Engineer: The target is an MbcA/ParS/Xre antitoxin family protein from Pseudoalteromonas, with this sequence: MDKVRQEDLQRTAQVALKTFFNIMKAWQIEPYKQKTLLGARGAHIYEQWQQGCAGSLSEDVLIRISYVIGIYRGLGLIFNDRLQADSWINKPNEHFDGLSALEYILDDVDEGLKNVRTLIDII

The starting binder is a nanobody of 113 residues: DVQLVESGGGLVQPGGSLRLSCAASESLSNFPVMAWYRQGPGEQRELVAVINNDGRTNYADSVKGRFTISRDNAKNMVYLLMSNLRPEDTAVYYCNRPLGGPWGQGTQVTVSS

A model of the two together, with the target as the first chain:
Amino acid sequence: MDKVRQEDLQRTAQVALKTFFNIMKAWQIEPYKQKTLLGARGAHIYEQWQQGCAGSLSEDVLIRISYVIGIYRGLGLIFNDRLQADSWINKPNEHFDGLSALEYILDDVDEGLKNVRTLIDII
Amino acid sequence: DVQLVESGGGLVQPGGSLRLSCAASESLSNFPVMAWYRQGPGEQRELVAVINNDGRTNYADSVKGRFTISRDNAKNMVYLLMSNLRPEDTAVYYCNRPLGGPWGQGTQVTVSS
Repeated sequence: MDKVRQEDLQRTAQVALKTFFNIMKAWQIEPYKQKTLLGARGAHIYEQWQQGCAGSLSEDVLIRISYVIGIYRGLGLIFNDRLQADSWINKPNEHFDGLSALEYILDDVDEGLKNVRTLIDII
Repeated sequence: DVQLVESGGGLVQPGGSLRLSCAASESLSNFPVMAWYRQGPGEQRELVAVINNDGRTNYADSVKGRFTISRDNAKNMVYLLMSNLRPEDTAVYYCNRPLGGPWGQGTQVTVSS
């Protein structure tokens, strides 16, 4: 029971991280900003996560990843072109007074992710 | 940049009806989601109605049951049918794609006796 539950948590963490890093590649986000989005403290933790070497992830990390995935999917629903959808996070826009959504999020990651997810969740 | 031209606004009595039109300068098939927004005096622009290519819609609570968004991709048109209008519906109405820019001139709707 406990071993099976730990293996399930590990698989969940590995899938979540793989998906997150695929999105980071699609959005062309540099590593320092990726660390901030995850809340990954220290270079060794980030490198381990990139290689899929995570045991389990804390709830706050999984929530941040879930918001990133939700934003990615929502952008794909709004734009007819994946390139336009993937470029949006970095473009300055009026919703954030000339900041990009990424810049807005990095100022306060948990609140920023929540607010951007809400902006995109229109259908 | 696509150009969107809103029209069909005007002065109307409470309880009246009005149909707004939005003409797009390029094929609406390029825009999976289209929306109507409005901005009342001294207010922020707010989302009113949304429609996607497969006909799914969503509405602000304040207009549910009174407003109907529709689109005609063959004519490159988006419409907003407004019924049972109230003074608080007074605003400049804009169409746009969500997360898009720039905004057009809009069309003024004034609901007054």

What is the site like?

Analyst: It is largely helical and hydrophobic. The target's helices supply Leu77, Ile78, Phe79, Gln84, Trp88, Leu119 and Ile120, and its loops supply Asn80, Glu94, Asp97, Ile122 and Ile123. Numbering is sequential along each chain, with no antibody scheme. The complexes are models and the binding outcomes are predictions drawn from them, so nothing here is measured.

Engineer: The first mutation is Asn58Asp, in the binder's CDR2 loop. Does the nanobody attach better than before?

Analyst: No, it is predicted to attach less well. Neither the starting design nor the mutant has a reliable placement on the target, so contacts cannot explain why swapping a neutral amide for a negative charge hurts.

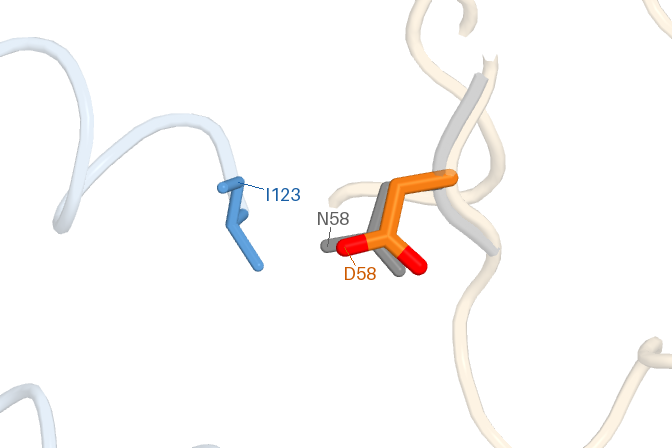
Asn58Asp near target Ile123, with the old binder laid onto the new pose; the old side chain is gray, the new one orange and the target blue. In every panel, a dashed line is a polar contact in that particular model; the text follows the consensus of the predictions, so the two can differ.

Engineer: Back on the starting design, with its contacts unknown, is there any binding benefit from Pro32Ile in CDR1?

Analyst: None, it is a predicted liability, and the binder's position stays uncertain. Proline's ring restricts the backbone, so losing it may disturb the shape of the loop.

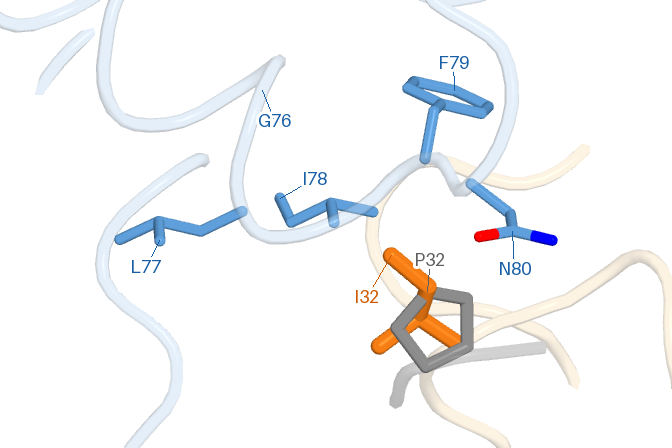
Pro32Ile beside the target stretch from Gly76 to Asn80.

Engineer: Is binding preserved, improved or reduced following Gly100Ser, in CDR3 of the starting design?

Analyst: Improved, in the prediction, and this mutant becomes the best design so far. The binder now takes up a credible position, although its Ser100 only grazes target Phe79. That contact hardly explains the gain. Serine is less flexible than glycine and may help steady CDR3.

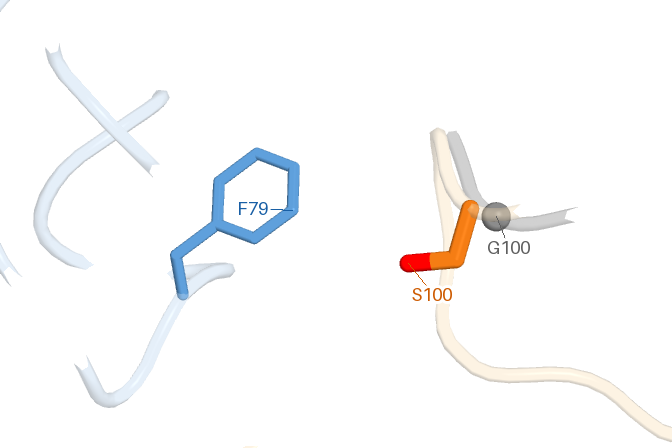
Gly100Ser with target Phe79.

Engineer: With Ser100 carried forward, binder Val33 in CDR1 rests against target Ile123. Would you expect Val33Phe to improve, impair or maintain binding?

Analyst: It likely impairs binding, and the model no longer settles on a placement. The larger aromatic ring may be hard to accommodate as this version of the binder sits.

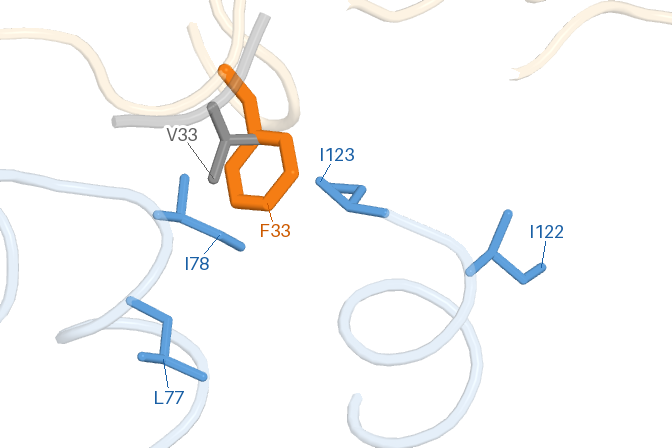
Val33Phe among target Leu77, Ile78, Ile122 and Ile123.

Engineer: In the Ser100 design, binder Pro32 lies against target Asn80. What is your verdict on Pro32Ser: a help, a hindrance or neither?

Analyst: A predicted hindrance, with no dependable contacts to inspect. A small polar residue has now failed here as well as a hydrophobic one, which suggests that proline's geometry matters more than polarity.

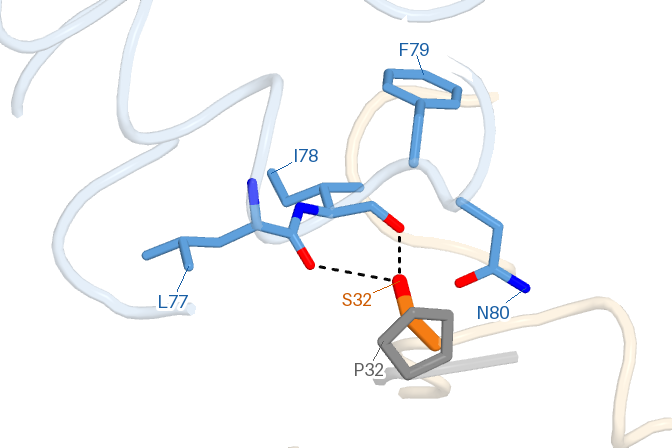
Pro32Ser with target Leu77, Ile78, Phe79 and Asn80.

Engineer: Pro32Gln replaces that same proline next to target Asn80. Does the binder attach better afterward?

Analyst: No, the prediction is that it attaches less well, and its orientation is unclear. Glutamine offers reach and hydrogen bonding, but these apparently do not make up for the lost ring.

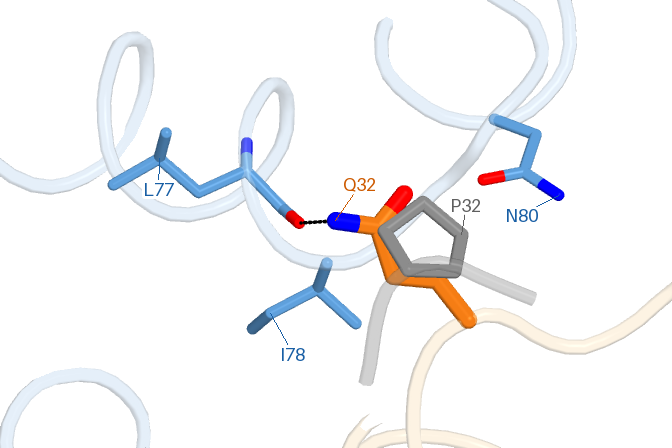
Pro32Gln with target Leu77, Ile78 and Asn80.

Engineer: Binder Val50, in CDR2, touches target Ile122 and Ile123. Any benefit from Val50Thr?

Analyst: None, it is computed to be a liability, and the mutant cannot be placed with confidence. Threonine has nearly the shape of valine but trades a methyl for a hydroxyl, probably a poor neighbor for two isoleucine side chains that cannot hydrogen bond.

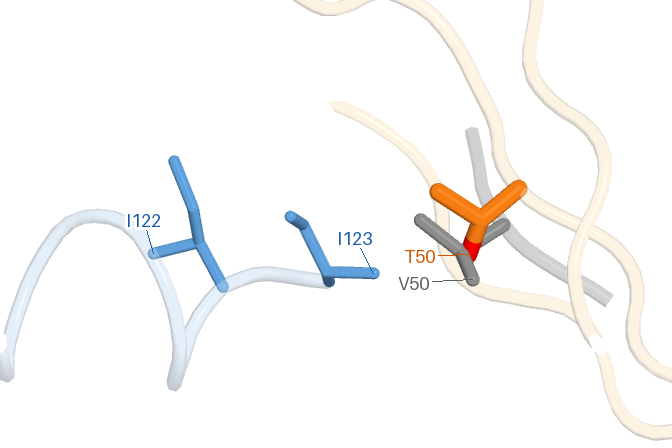
Val50Thr beside target Ile122 and Ile123.

Engineer: Binder Leu99, in CDR3, nestles among target Ile78, Phe79, Trp88, Leu119 and Ile120, and its backbone hydrogen bonds to that tryptophan. Is binding preserved, improved or reduced by Leu99Phe?

Analyst: Reduced, according to the model, which finds no convincing arrangement. Phenylalanine is hydrophobic too, so the likely problem is fitting a broad, rigid ring where a smaller branched chain sits.

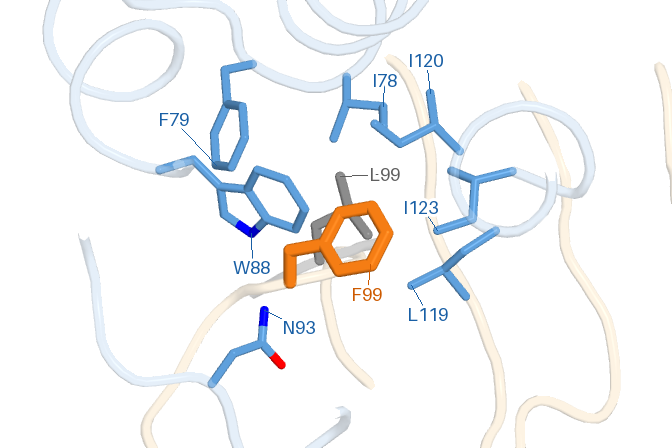
Leu99Phe amid target residues including Ile78, Phe79, Trp88, Leu119 and Ile120.

Engineer: Next door in CDR3, binder Pro98 contacts target Ile122. What is your estimate for Pro98Tyr?

Analyst: It likely improves binding by a large margin, so the best design so far now carries Tyr98 and Ser100. The tyrosine keeps the contact with target Ile122, reaches Ile78 and hydrogen bonds to the backbone of Leu119. Elsewhere, binder Pro32 gains target Ile78, while binder Leu99 loses target Phe79 and Ile120. The gain plausibly comes from a ring that covers hydrophobic surface while its hydroxyl finds a polar partner on the target's main chain.

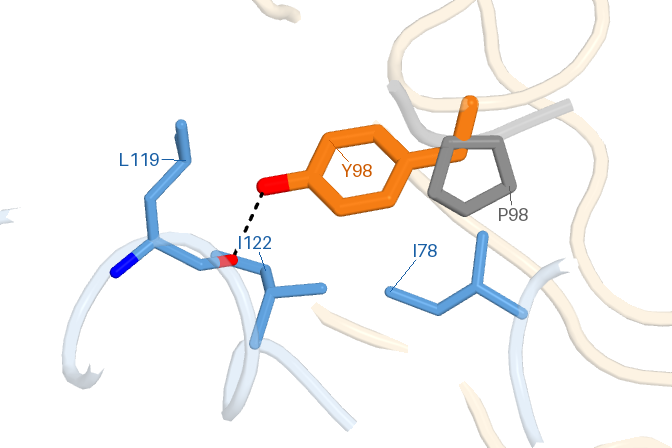
Pro98Tyr with target Ile78, Leu119 and Ile122.

Engineer: From that design, Tyr98Leu replaces the ring lying against target Ile78 and Ile122. Is it a help, a hindrance or neither?

Analyst: A major hindrance in the prediction, leaving no trustworthy pose. Leucine retains hydrophobic character, but its side chain cannot hydrogen bond to the backbone of target Leu119, which may be part of the loss.

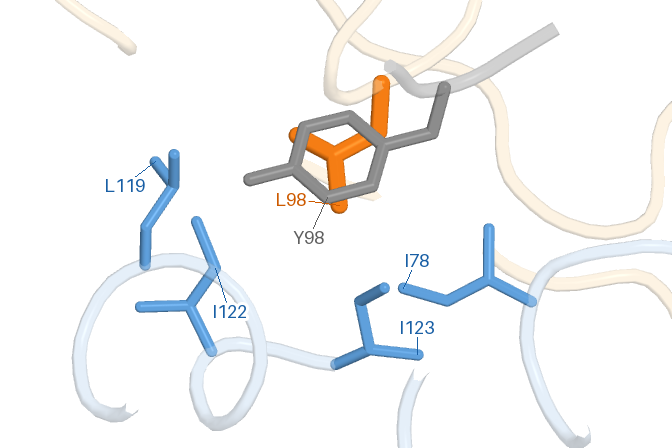
Tyr98Leu with target Ile78, Leu119, Ile122 and Ile123.

Engineer: Tyr98His changes the same tyrosine, with the same contacts, to another aromatic residue. Does the binder attach better?

Analyst: No, it is expected to attach far less well, and its placement becomes doubtful. Histidine can hydrogen bond, but it is shorter and more polar, so it probably cannot match tyrosine's reach or packing.

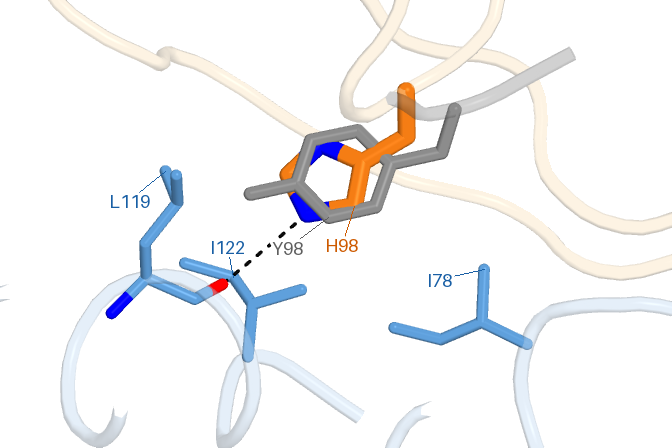
Tyr98His beside target Ile78, Leu119 and Ile122.

Engineer: Any benefit from Tyr98Met, which offers those two target isoleucines a flexible hydrophobic chain?

Analyst: None, it is a severe predicted liability, with no well-defined complex. Methionine can adapt to many nonpolar surfaces, but it lacks the flat ring and hydroxyl that seem to suit this one.

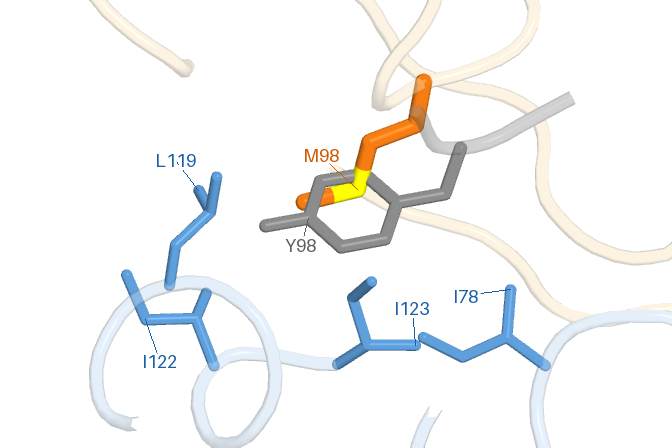
Tyr98Met among target Ile78, Leu119, Ile122 and Ile123.

Engineer: In the best design so far, binder Leu99 leans on target Trp88 and Leu119 and keeps its backbone hydrogen bond to Trp88. Is binding preserved, improved or reduced following Leu99Arg?

Analyst: Sharply reduced, by prediction, and the new contacts cannot be read reliably. Arginine could in principle make the same backbone bond, so the likelier trouble is a long, charged side chain in a hydrophobic patch.

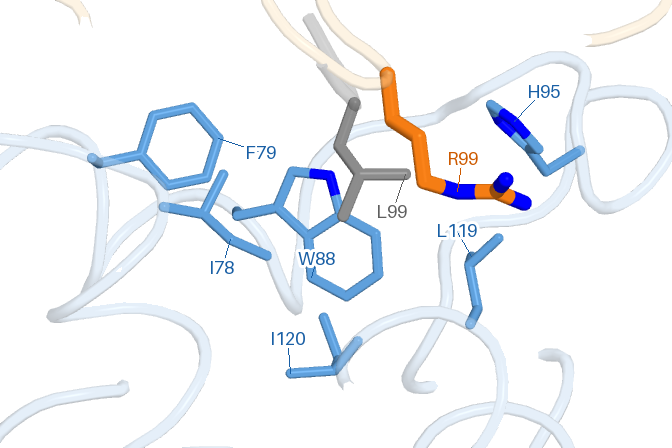
Leu99Arg, laid onto the earlier design's pose, with target Ile78, Phe79, Trp88, His95, Leu119 and Ile120.

Engineer: Binder Tyr98 still spans target Ile78, Ile122 and the Leu119 backbone. Does Tyr98Arg improve, impair or maintain binding?

Analyst: It likely impairs binding greatly, and no clear pose emerges. Arginine has length and hydrogen bond donors, but drawing its charge out of water to lie against isoleucines is probably costly.

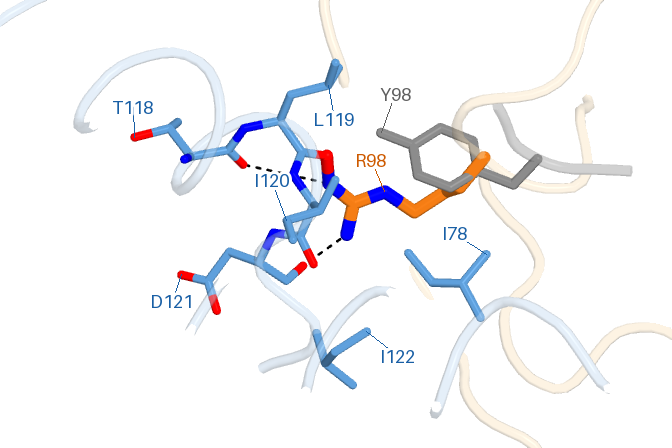
Tyr98Arg with target Ile78 and the stretch from Thr118 to Ile122.

Engineer: Val33Phe comes up again, now with Tyr98 and Ser100 in place and binder Val33 touching target Ile78. What is the verdict?

Analyst: A predicted help, and Phe33 joins the best design so far. Its ring meets target Leu77, Ile78, Ile122 and Ile123. Binder Arg56 also gains target Ile123, while binder Pro32 loses target Ile78. The same mutation hurts when the binder has Pro98, so its value depends on position 98. Perhaps the tyrosine holds the binder in an orientation where the extra bulk fits.

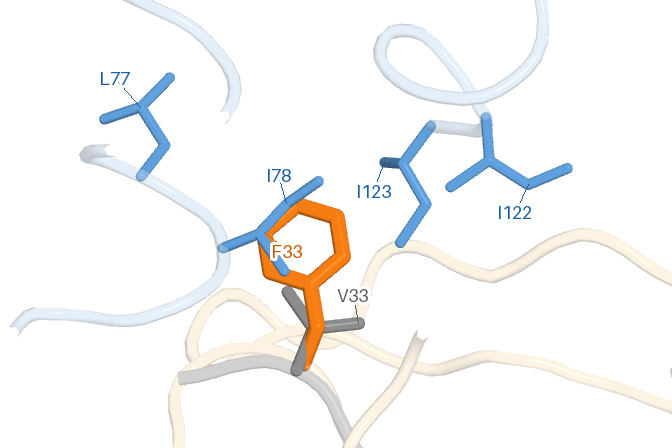
Val33Phe with target Leu77, Ile78, Ile122 and Ile123.

Engineer: In this design, binder Thr57 in CDR2 only brushes target Ile123. Does the binder attach better after Thr57Trp?

Analyst: No, predicted binding is about as before, so the threonine stays. Tryptophan also makes only glancing contact with target Ile123, which suggests that bulk at this edge of the interface finds little to cover.

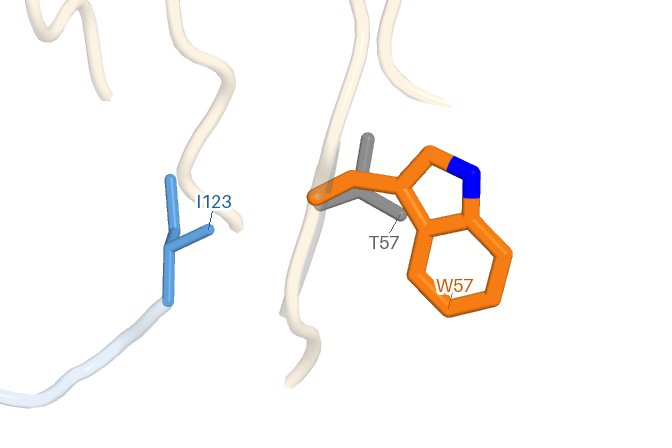
Thr57Trp near target Ile123.

Engineer: Binder Pro32 still sits against target Asn80. Any binding benefit from Pro32Lys?

Analyst: None, it is a large liability in the model. Yet Lys32 touches target Ile78 and Asn80 and hydrogen bonds to the backbone of target Gly76. The backbone of binder Asn30 gains a hydrogen bond to target Asn80, and binder Trp103 gains packing and a hydrogen bond with target Glu94. These added contacts do not explain the loss. Losing proline's restraint on the loop would fit all the replacements tried here.

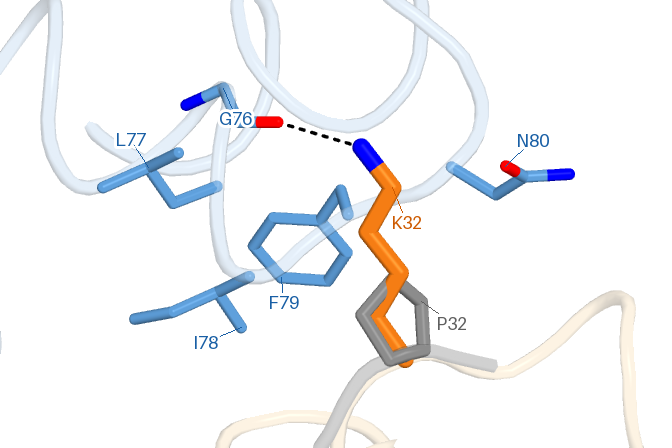
Pro32Lys alongside target Gly76, Leu77, Ile78, Phe79 and Asn80.

Engineer: With Phe33 present, binder Tyr98 keeps its contacts with target Ile78, Ile122 and the Leu119 backbone. Is binding preserved, improved or reduced by Tyr98Val?

Analyst: Predicted binding is greatly reduced, and the binder's location becomes uncertain. Valine is probably too short to bridge those residues, and it has no hydroxyl.

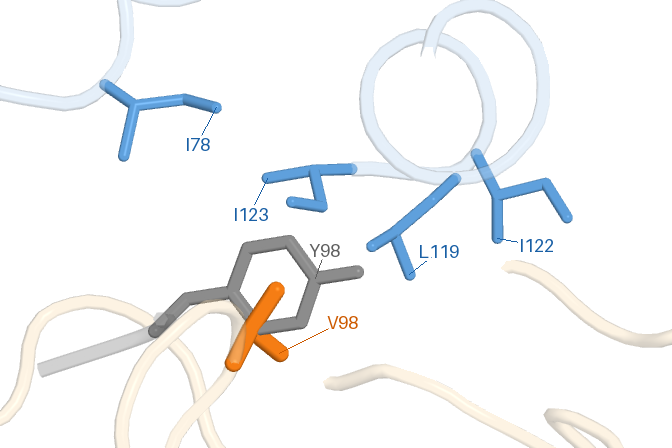
Tyr98Val with target Ile78, Leu119, Ile122 and Ile123.

Engineer: And your estimate for Tyr98Leu on the Phe33 design, starting from those same tyrosine contacts?

Analyst: It likely impairs binding severely, again without a credible pose. The extra hydrophobic contact from binder Phe33 apparently does not make the tyrosine dispensable.

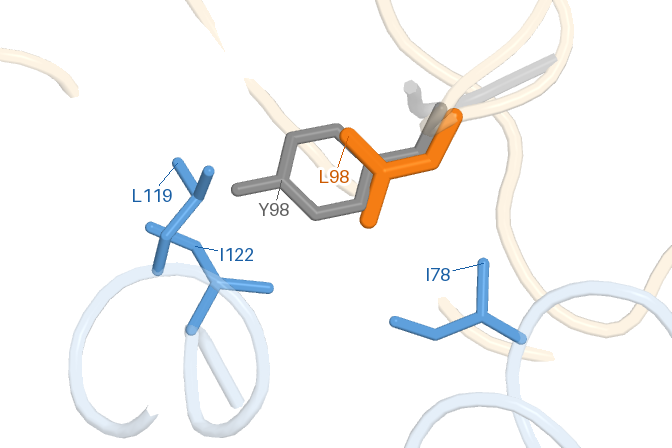
Tyr98Leu, laid onto the earlier design's pose, with target Ile78, Leu119 and Ile122.

Engineer: Which design is best overall?

Analyst: The one combining Gly100Ser, Pro98Tyr and Val33Phe. It is predicted to bind far better than the start, with moderate confidence in the modelled interface. Its sequence is: DVQLVESGGGLVQPGGSLRLSCAASESLSNFPFMAWYRQGPGEQRELVAVINNDGRTNYADSVKGRFTISRDNAKNMVYLLMSNLRPEDTAVYYCNRYLSGPWGQGTQVTVSS

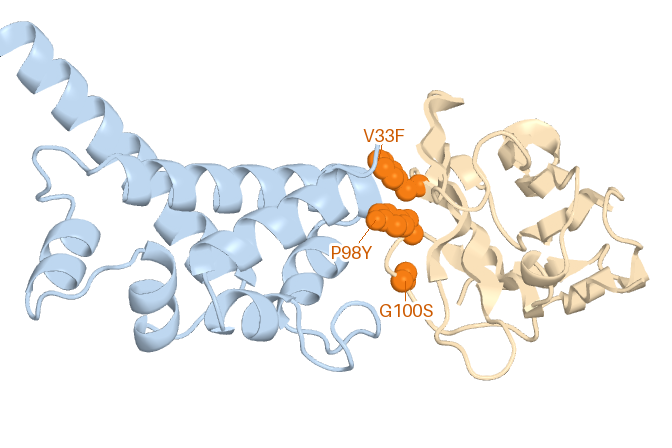
The whole final complex, with the target pale blue, the binder pale orange and the side chains changed by Val33Phe, Pro98Tyr and Gly100Ser as orange spheres.

Engineer: So what does this target want from a binder?

Analyst: The predictions favor well-fitted hydrophobic side chains, supported by hydrogen bonds involving the backbone. In the binder's CDR3, that means tyrosine at 98, covering target Ile78 and Ile122 while bonding to the Leu119 backbone, and leucine at 99, against target Ile78, Trp88 and Leu119. Serine is preferred to glycine at 100, possibly for loop shape.

In CDR1, they favor proline at 32, beside target Asn80, and phenylalanine at 33, provided Tyr98 is present. Binder Val50 gives target Ile122 and Ile123 a nonpolar partner. Around it, binder Asn58 hydrogen bonds to the backbone of target Ile122, while the binder's Leu47, Asn52 and Arg56 add packing that no mutant tests.

The predictions argue against replacing binder Tyr98 or Pro32, putting phenylalanine or arginine at 99, or adding a hydroxyl at 50. Aspartate at 58 is also disfavored, at least in the starting design, and tryptophan at 57 brings nothing. More contacts alone do not ensure better predicted binding, and a mutation that fails once can be worth revisiting after the interface around it changes.